# Editing a helical minibinder against restriction endonuclease subunit S

The binder covered a mostly helical surface of bacterial restriction endonuclease subunit S, where aromatic side chains lay among glutamines and acidic residues, with stretches of strand and loop alongside. Every verdict on binding here is a prediction drawn from a modelled interface, and neither structures nor outcomes were measured.

Target sequence, possibly a single domain of the protein: DVVPLGELGKIGNGSTPKKSVPEYWDGGTFPWLTSAKVYDSEIRGADHFVTPIALRECHLPVLSPGAVLVAITGQGKTLGHCAELRIEATINQHLAYVQTDTERILPQFLRYYLETQYDYLRQVASGGGSTKGALTCAFLRTLQVPVPSLAEQRDIA

Starting binder, 65 residues: MSKEEKELKAFKRYFERGFKANLKELKKAGKKGKNKKEFKAAQKQSKKNFEAAFKLFSRRILRKQ

A model of the two together, with the target as the first chain:
Amino acid sequence: DVVPLGELGKIGNGSTPKKSVPEYWDGGTFPWLTSAKVYDSEIRGADHFVTPIALRECHLPVLSPGAVLVAITGQGKTLGHCAELRIEATINQHLAYVQTDTERILPQFLRYYLETQYDYLRQVASGGGSTKGALTCAFLRTLQVPVPSLAEQRDIA
Amino acid sequence: MSKEEKELKAFKRYFERGFKANLKELKKAGKKGKNKKEFKAAQKQSKKNFEAAFKLFSRRILRKQ
């Protein structure tokens, strides 16, 4: 009925390959996303790309369409925003991913729910005070999510 | 009330259930923290913000119909 987000998909974050190492970037064709992309709501493309060498060496998650991304750091109002991934991609360290278990939760339903939790997420990041902080993957795994039947979830999508 | 509006009302109950479970967890963390007064005020505002966010979400969904 209400379950932790960690039961609904694999959760992790990404990294930024050293920009001074051209083998990580030159000729790359694999999308690498920064937190600015959460404002797309549905991410269908990337402005940056990495190579297979970066994927192997830089601890980058390989994400499939249907992942939901959450900004876990950032200045201004970015922290707490989320977007649905519609392409294969990896991400930097300012994003967390939920690679959804689509037999239990639809990515669009999860994104809509998380949009209504924006203020809650920012409160957690600040520890209830006025100073902005960060969210952790450990916290995200504990976030409580309503899980109606897939048929009910599809009615909203 | 239209079919879509009935469905959104049911979804509000689902989303609200998740929101309340999260606030309960946040309240437990706040009782252990040193900023209890600020935390309590933030929780009250958070409920108002959830209601506003769901209303905007609802309008977006109904517009797609």

At the start, the binder's first helix laid Phe11 and Phe15 against the area around target Phe109 and reached target Gln144 through Asn22. Its second helix ran past target Gln123, Asp119, Thr116 and Tyr112. Each round edited the working design, meaning the best one so far, and was judged against it.

## Round 1: Arg17→Tyr

Arg17→Tyr, in the first helix, gave a large predicted loss and was dropped. The arginine had rested against target Val2, whereas the tyrosine variant could not be placed reliably on the target. A rigid ring may suit that spot less well than a flexible, charged chain, though the old contact hardly explained so large an effect.

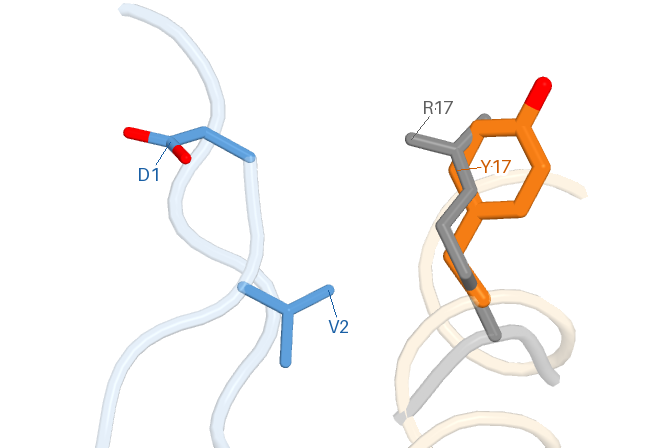
Arg17→Tyr beside target Asp1 and Val2, with the old side chain gray, the new one orange and target residues blue. The close-ups each come from a single predicted structure, whose polar contacts are dashed; some don't hold up in repeat predictions, and the text doesn't count them.

## Round 2: Ala53→Asp

Ala53→Asp, in the second helix, made the binder more likely to bind, by the model, and entered the working design. Alanine had touched only target Thr116. Aspartate kept that contact, reached target Asp119 and hydrogen-bonded to its backbone. Binder Phe57 also gained Thr116, while Phe11 lost target Glu152 and Asp155, and Phe19 lost target Gln117. The backbone bond plausibly outweighed the cost of bringing like charges together.

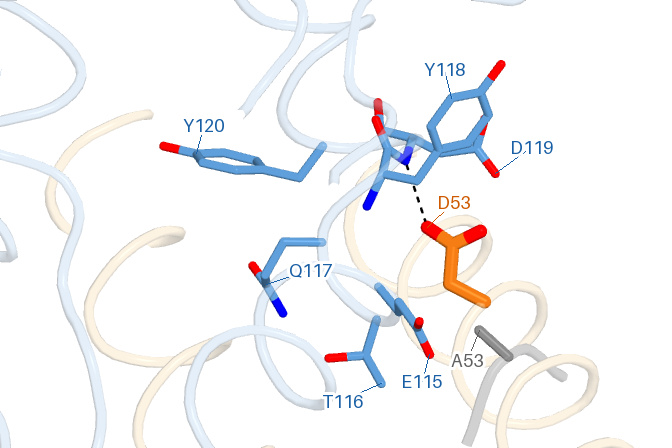
Ala53→Asp with target Thr116, Asp119 and their neighbours.

## Round 3: Asp53→Glu

Lengthening the same side chain with Asp53→Glu produced a predicted loss, so aspartate stayed. Glutamate still met target Thr116 but lost Asp119, backbone bond included. Relief from the nearby negative charge did not compensate, nor did a restored hydrogen bond from binder Asn49 to Asp119. The extra methylene probably carried the carboxylate past its best position.

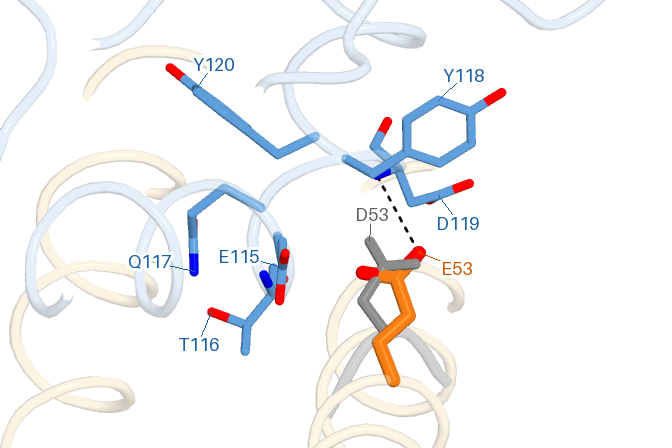
Asp53→Glu beside the target stretch from Glu115 to Tyr120.

## Round 4: Phe15→Leu and Arg60→Lys

With Phe15→Leu in the first helix and Arg60→Lys in the second, the model rated binding far less likely, and neither was kept. Phe15 had nestled among target Phe109, Tyr112, Tyr113 and Thr116, and Arg60 had formed a salt bridge with target Glu115. No dependable complex emerged for the variant. Leucine lacks the broad ring and lysine the forked charged tip, so either edit could have been responsible.

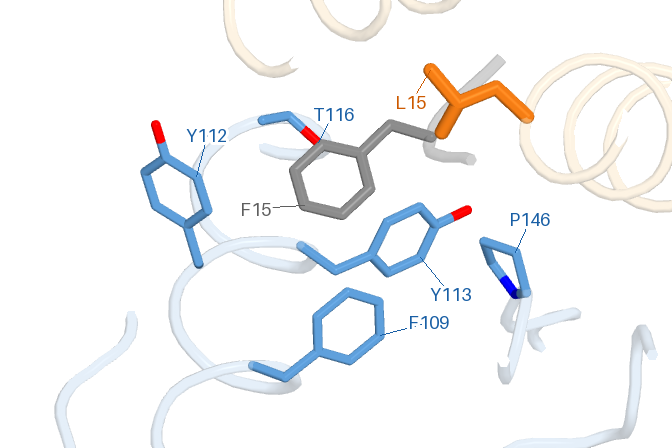
Phe15→Leu among target Phe109, Tyr112, Tyr113 and Thr116.

## Round 5: Asn22→Ser

Asn22→Ser, in the first helix, left the prediction essentially unchanged, and the working design retained asparagine. Serine preserved the packing against target Tyr120 and Gln144 and the hydrogen bond to the Gln144 backbone. It gave up hydrogen bonds to target Tyr113 and Tyr120 and contact with Leu143. The backbone of binder Phe19 bonded to Tyr113 instead, which may have helped balance the exchange.

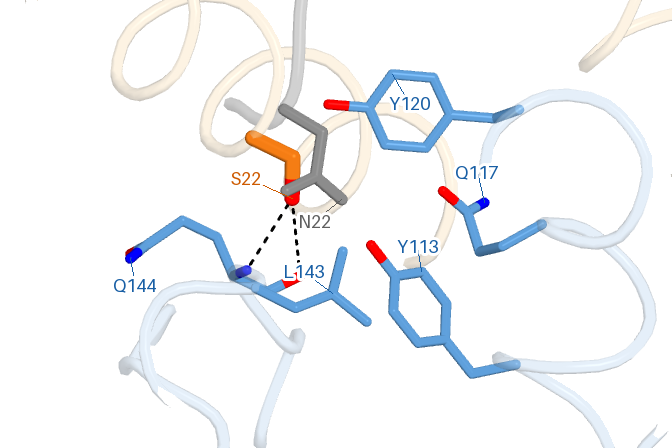
Asn22→Ser near target Tyr113, Tyr120 and Gln144.

## Round 6: Asn22→Arg and Gln45→Tyr

Pairing Asn22→Arg with Gln45→Tyr brought a large predicted loss, and both were discarded. Gln45, in the second helix, had made no consistent target contact, while Asn22 had fitted between target Tyr113, Tyr120 and Gln144. Crowding by the long arginine was a reasonable suspicion, but the variant had no trustworthy placement and the edits were not tested separately.

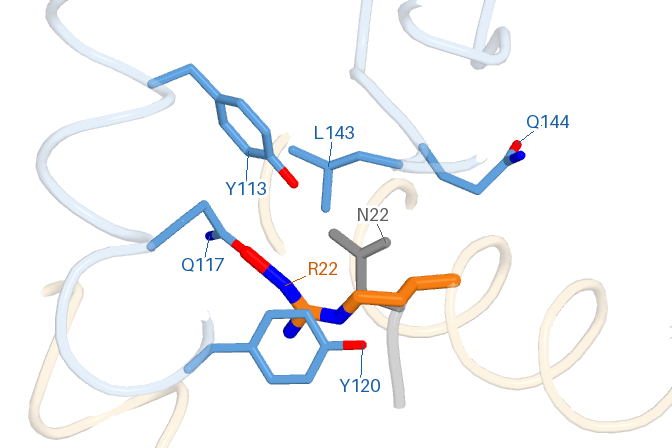
Asn22→Arg with target Tyr113, Tyr120, Leu143 and Gln144.

## Round 7: Asn49→Gln

After Asn49→Gln in the second helix, the design was less likely to bind, by the model, so asparagine remained. Both amides lay against target Asp119. One turn along the helix, however, binder Asp53 lost its contact and backbone bond with that residue. The longer glutamine may have disturbed its neighbour's fit, a cost that new contacts along the first helix did not repay.

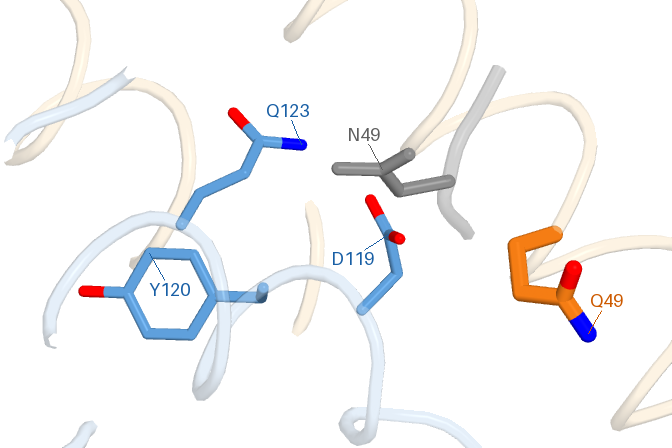
Asn49→Gln facing target Asp119, Tyr120 and Gln123.

## Round 8: Phe15→Trp and Phe50→Gln

Phe15→Trp and Phe50→Gln together registered a predicted loss and were set aside. Tryptophan kept target Tyr113 and Thr116, hydrogen-bonding to the latter, but lost Phe109 and Tyr112. In the second helix, Gln50 traded packing on Thr116 for a hydrogen bond to target Gln117 and contact with Tyr120. The new polar bonds may have been poor substitutes for aromatic packing, although neither edit could be blamed alone.

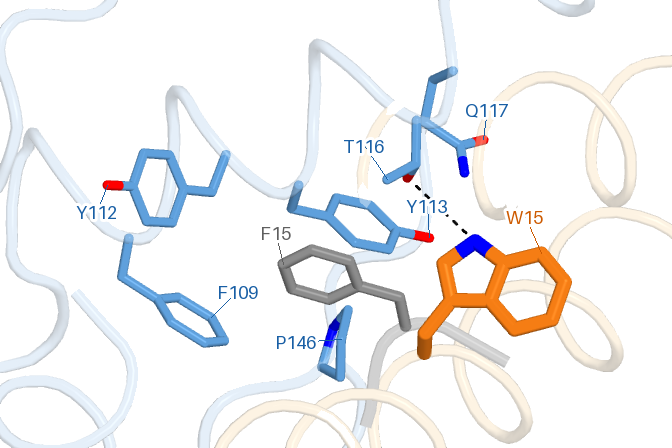
Phe15→Trp surrounded by target Phe109, Tyr112, Tyr113 and Thr116.

## Round 9: Asn22→Thr

Asn22→Thr made binding far less likely, by the model, and was rejected. Asparagine had bonded to target Tyr113 and the Gln144 backbone, but threonine yielded no convincing bound arrangement. Since serine had been tolerated, shortness was an unlikely cause. Threonine's extra methyl, branching close to the backbone, may have crowded the site or strained the helix.

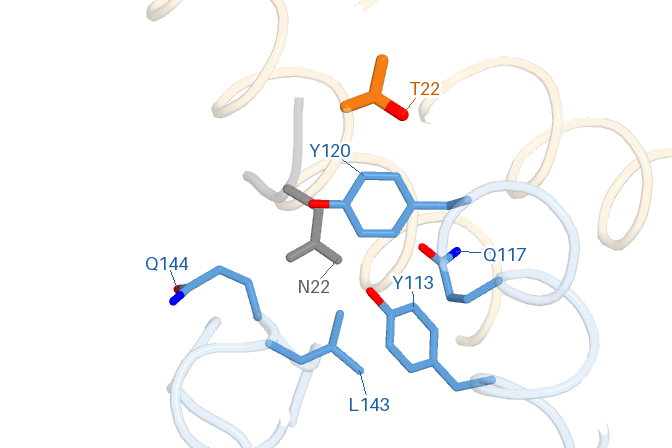
Asn22→Thr laid onto the earlier design's pose, near target Tyr113, Tyr120 and Gln144.

## Round 10: Asp53→Ile

Asp53→Ile led to a large predicted loss, leaving aspartate in place. The model could not settle on a position for this variant. Isoleucine's side chain cannot accept the hydrogen bond that aspartate had made with the backbone of target Asp119. Alanine could not either, yet it had docked, so branched, nonpolar bulk beside target Thr116 was probably an added problem.

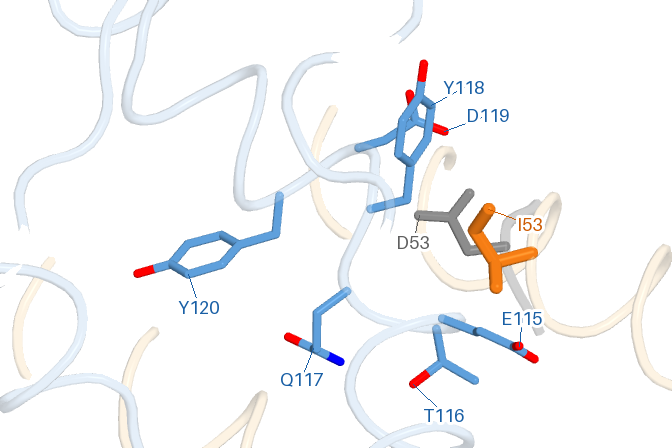
Asp53→Ile overlaid on the earlier design's pose, beside target Thr116 and Asp119.

## Round 11: Tyr14→Gln and Ser46→Tyr

The combination of Tyr14→Gln and Ser46→Tyr was far less likely to bind, by the model, and went no further. In the first helix, Tyr14 had lain against target Pro148 and hydrogen-bonded to Glu152. In the second, Ser46 had bonded to target Gln123. Removing a ring at one site or forcing one into the other could have hurt, and there was no reliable structure to distinguish them.

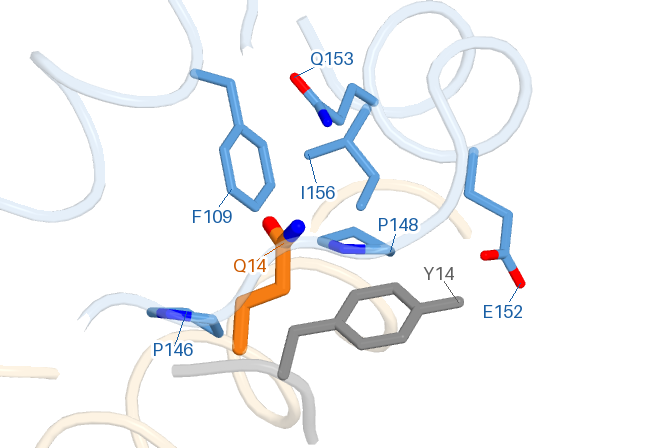
Tyr14→Gln placed on the earlier design's pose, with target Pro146, Pro148 and Glu152.

## Round 12: Ala42→Phe

Ala42→Phe, in the second helix, delivered a predicted gain and joined Asp53 in the working design. Alanine had only grazed target Gln123, whereas phenylalanine packed against it and bonded to it through the binder backbone. Elsewhere, binder Leu26 met target Tyr120 and binder Lys64 hydrogen-bonded to target Tyr112. The ring seemed to fill space that a methyl group had left open at this end of the interface.

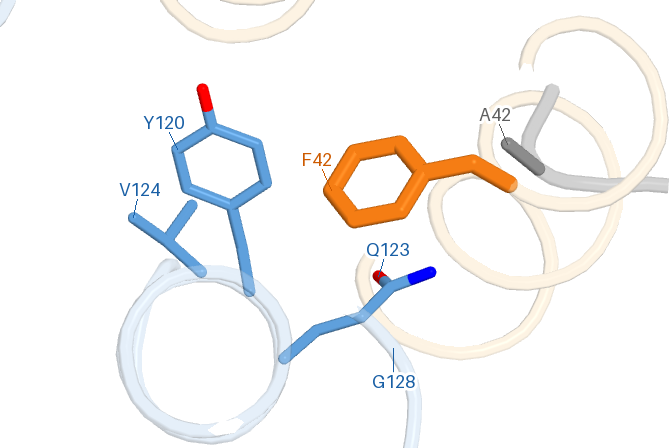
Ala42→Phe next to target Tyr120, Gln123 and Val124.

## Round 13: Leu26→Asn and Asp53→Glu

Leu26→Asn with Asp53→Glu came out as a predicted loss, and neither was adopted. In the first helix, Leu26 had leaned on target Tyr120, while asparagine only brushed Tyr120 and Val124. Glu53 touched target Thr116, Tyr118 and Asp119, staying near the like charge without making the backbone bond. Glutamate had already been unfavourable alone, so the share belonging to Asn26 remained unclear.

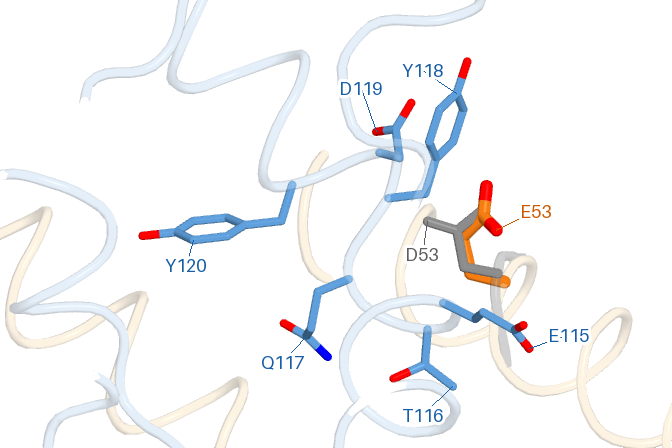
Asp53→Glu alongside target Thr116, Tyr118 and Asp119.

## Round 14: Phe15→Met

Phe15→Met left the binder far less likely to bind, by the model, and phenylalanine was retained. Methionine reached target Tyr113 and Thr116 but not Phe109 or Tyr112, just as tryptophan had. Binder Phe50 also lost Thr116. This single edit suggested that hydrophobicity was not enough, and that the target's aromatic cluster favoured the size and flat shape of a phenyl ring.

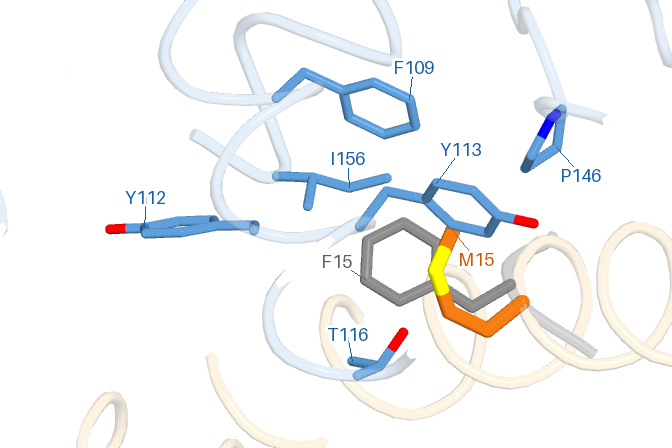
Phe15→Met amid target Phe109, Tyr112, Tyr113 and Thr116.

## Round 15: Arg17→Pro

For Arg17→Pro the result was a large predicted loss, so arginine stayed. Contact with target Val2 dwindled to a faint touch, although binder Tyr14 gained packing on target Glu152 and the Gly18 backbone bonded to target Tyr113. These modest shifts did not explain the size of the loss. Proline lacks the backbone NH that a helix needs and may have destabilised this one.

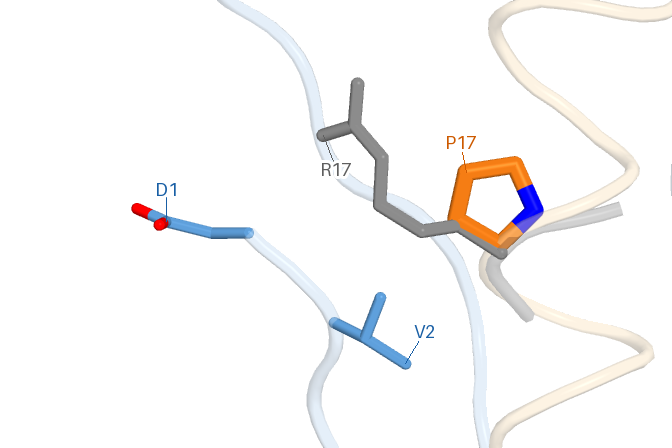
Arg17→Pro near target Asp1 and Val2.

## Round 16: Phe11→Tyr and Asn22→Ser

Phe11→Tyr and Asn22→Ser, both in the first helix, yielded a predicted gain and were carried into the working design. Tyr11 kept target Ile156 and exchanged Phe109 and Asp155 for Tyr112. Ser22 again held the backbone of target Gln144 while releasing Tyr113, which now bonded to the backbones of binder Gly18 and Phe19.

Serine's earlier neutral result might point to tyrosine, whose hydroxyl could favour a different ring position. That test had preceded Phe42, however, and Tyr11 was never tried alone, so the credit belonged to the pair.

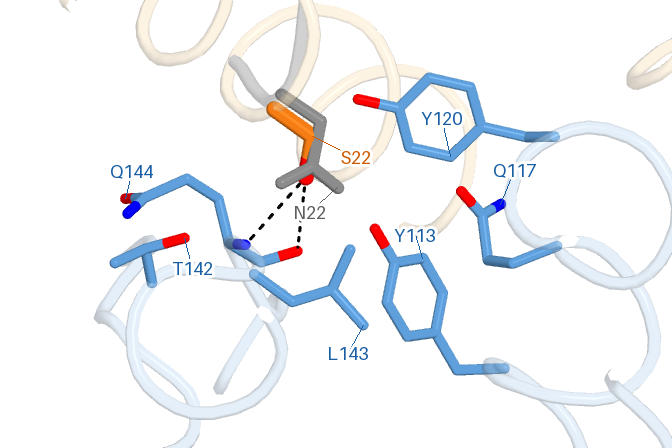
Asn22→Ser among target Tyr113, Tyr120, Leu143 and Gln144.

## Round 17: Glu7→Val

Glu7→Val, early in the first helix, made no appreciable difference to predicted binding and was not taken up. Glutamate had skimmed target Asp155 and Ile156. Valine packed against Ile156 and removed a negative charge from an acidic neighbourhood, but the position was perhaps too peripheral for either change to matter.

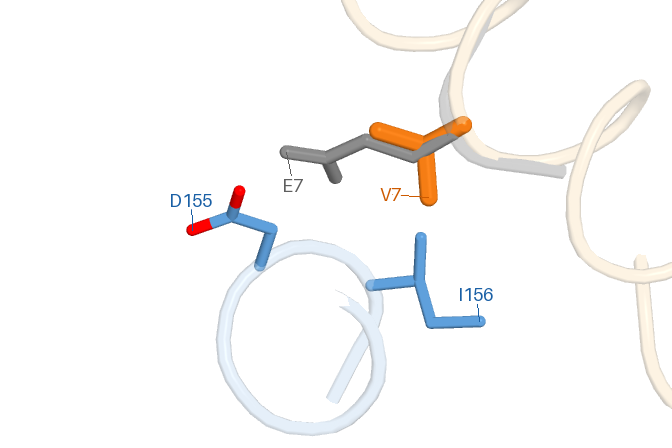
Glu7→Val beside target Asp155 and Ile156.

## Round 18: Tyr14→Lys

Tyr14→Lys resulted in a large predicted loss and was dropped. Tyrosine had combined packing on target Pro148 with a hydrogen bond to Glu152. Lysine could in principle pair with that glutamate, yet no credible complex formed in the model. The ring probably mattered, a reading also consistent with the earlier variant containing Gln14.

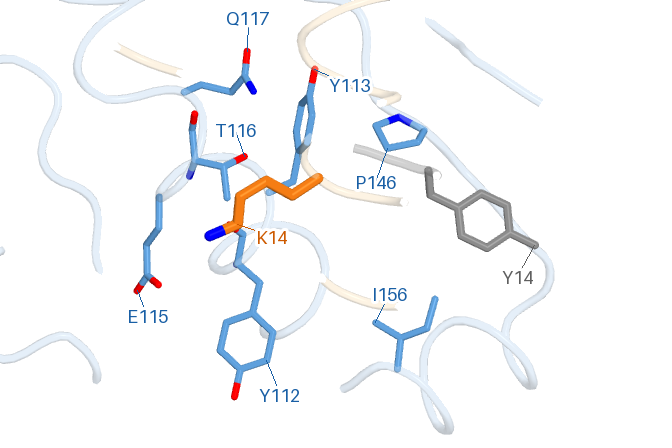
Tyr14→Lys set onto the earlier design's pose, with target Tyr112, Tyr113, Pro146 and Ile156.

## Round 19: Phe50→Leu and Asp53→Ser

With Phe50→Leu and Asp53→Ser, binding became far less likely, by the model, and the working design stood. Both original residues had touched target Thr116, and Asp53 had also bonded to the Asp119 backbone. The variant's placement was too uncertain to read. Serine may have fallen short of that backbone, or leucine may have covered Thr116 poorly.

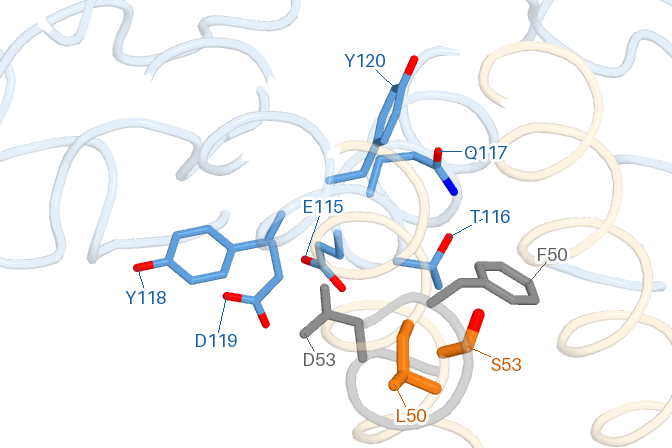
Asp53→Ser and Phe50→Leu superposed on the earlier design's pose, along target Glu115 to Tyr120.

## The final design

The best design came from round 16 and carried Phe11→Tyr, Asn22→Ser, Ala42→Phe and Ala53→Asp. By the model, it was far more likely to bind than the starting binder, and its interface was predicted with confidence.

Final sequence: MSKEEKELKAYKRYFERGFKASLKELKKAGKKGKNKKEFKAFQKQSKKNFEADFKLFSRRILRKQ

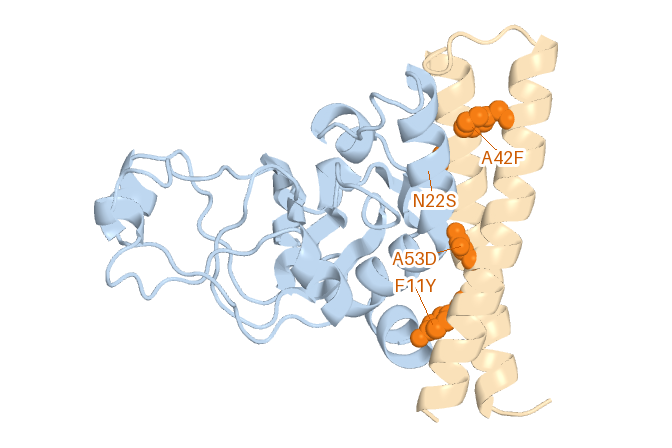
The whole final complex, with the target pale blue, the binder pale orange and side chains that differ from the start as orange spheres.

## What this target wants from a binder

On the binder's first helix, the predictions favoured phenylalanine at position 15, against target Phe109, Tyr112, Tyr113 and Thr116, and tyrosine at 14, spanning target Pro148 and Glu152. They preferred arginine at 17, beside target Val2, and a compact polar residue at 22, either asparagine or serine, to bond with the target Gln144 backbone. Tyrosine at 11 was favoured in company with Ser22.

On the second helix, they favoured aspartate at 53, apparently for its reach to the backbone of target Asp119, and phenylalanine at 42, which ended up against target Tyr120, Gln123 and Val124. Binder Phe50 on target Thr116 and binder Arg60 on target Glu115 were retained, though each was changed only alongside another edit.

The predictions argued against lengthening binder Asn49 or Asp53, putting β-branched side chains at 22 or 53, placing proline or tyrosine at 17, and replacing the rings at 14 and 15 with flexible chains. Across this surface, they appeared to reward side-chain shape and hydrogen-bond geometry more than simple charge matching.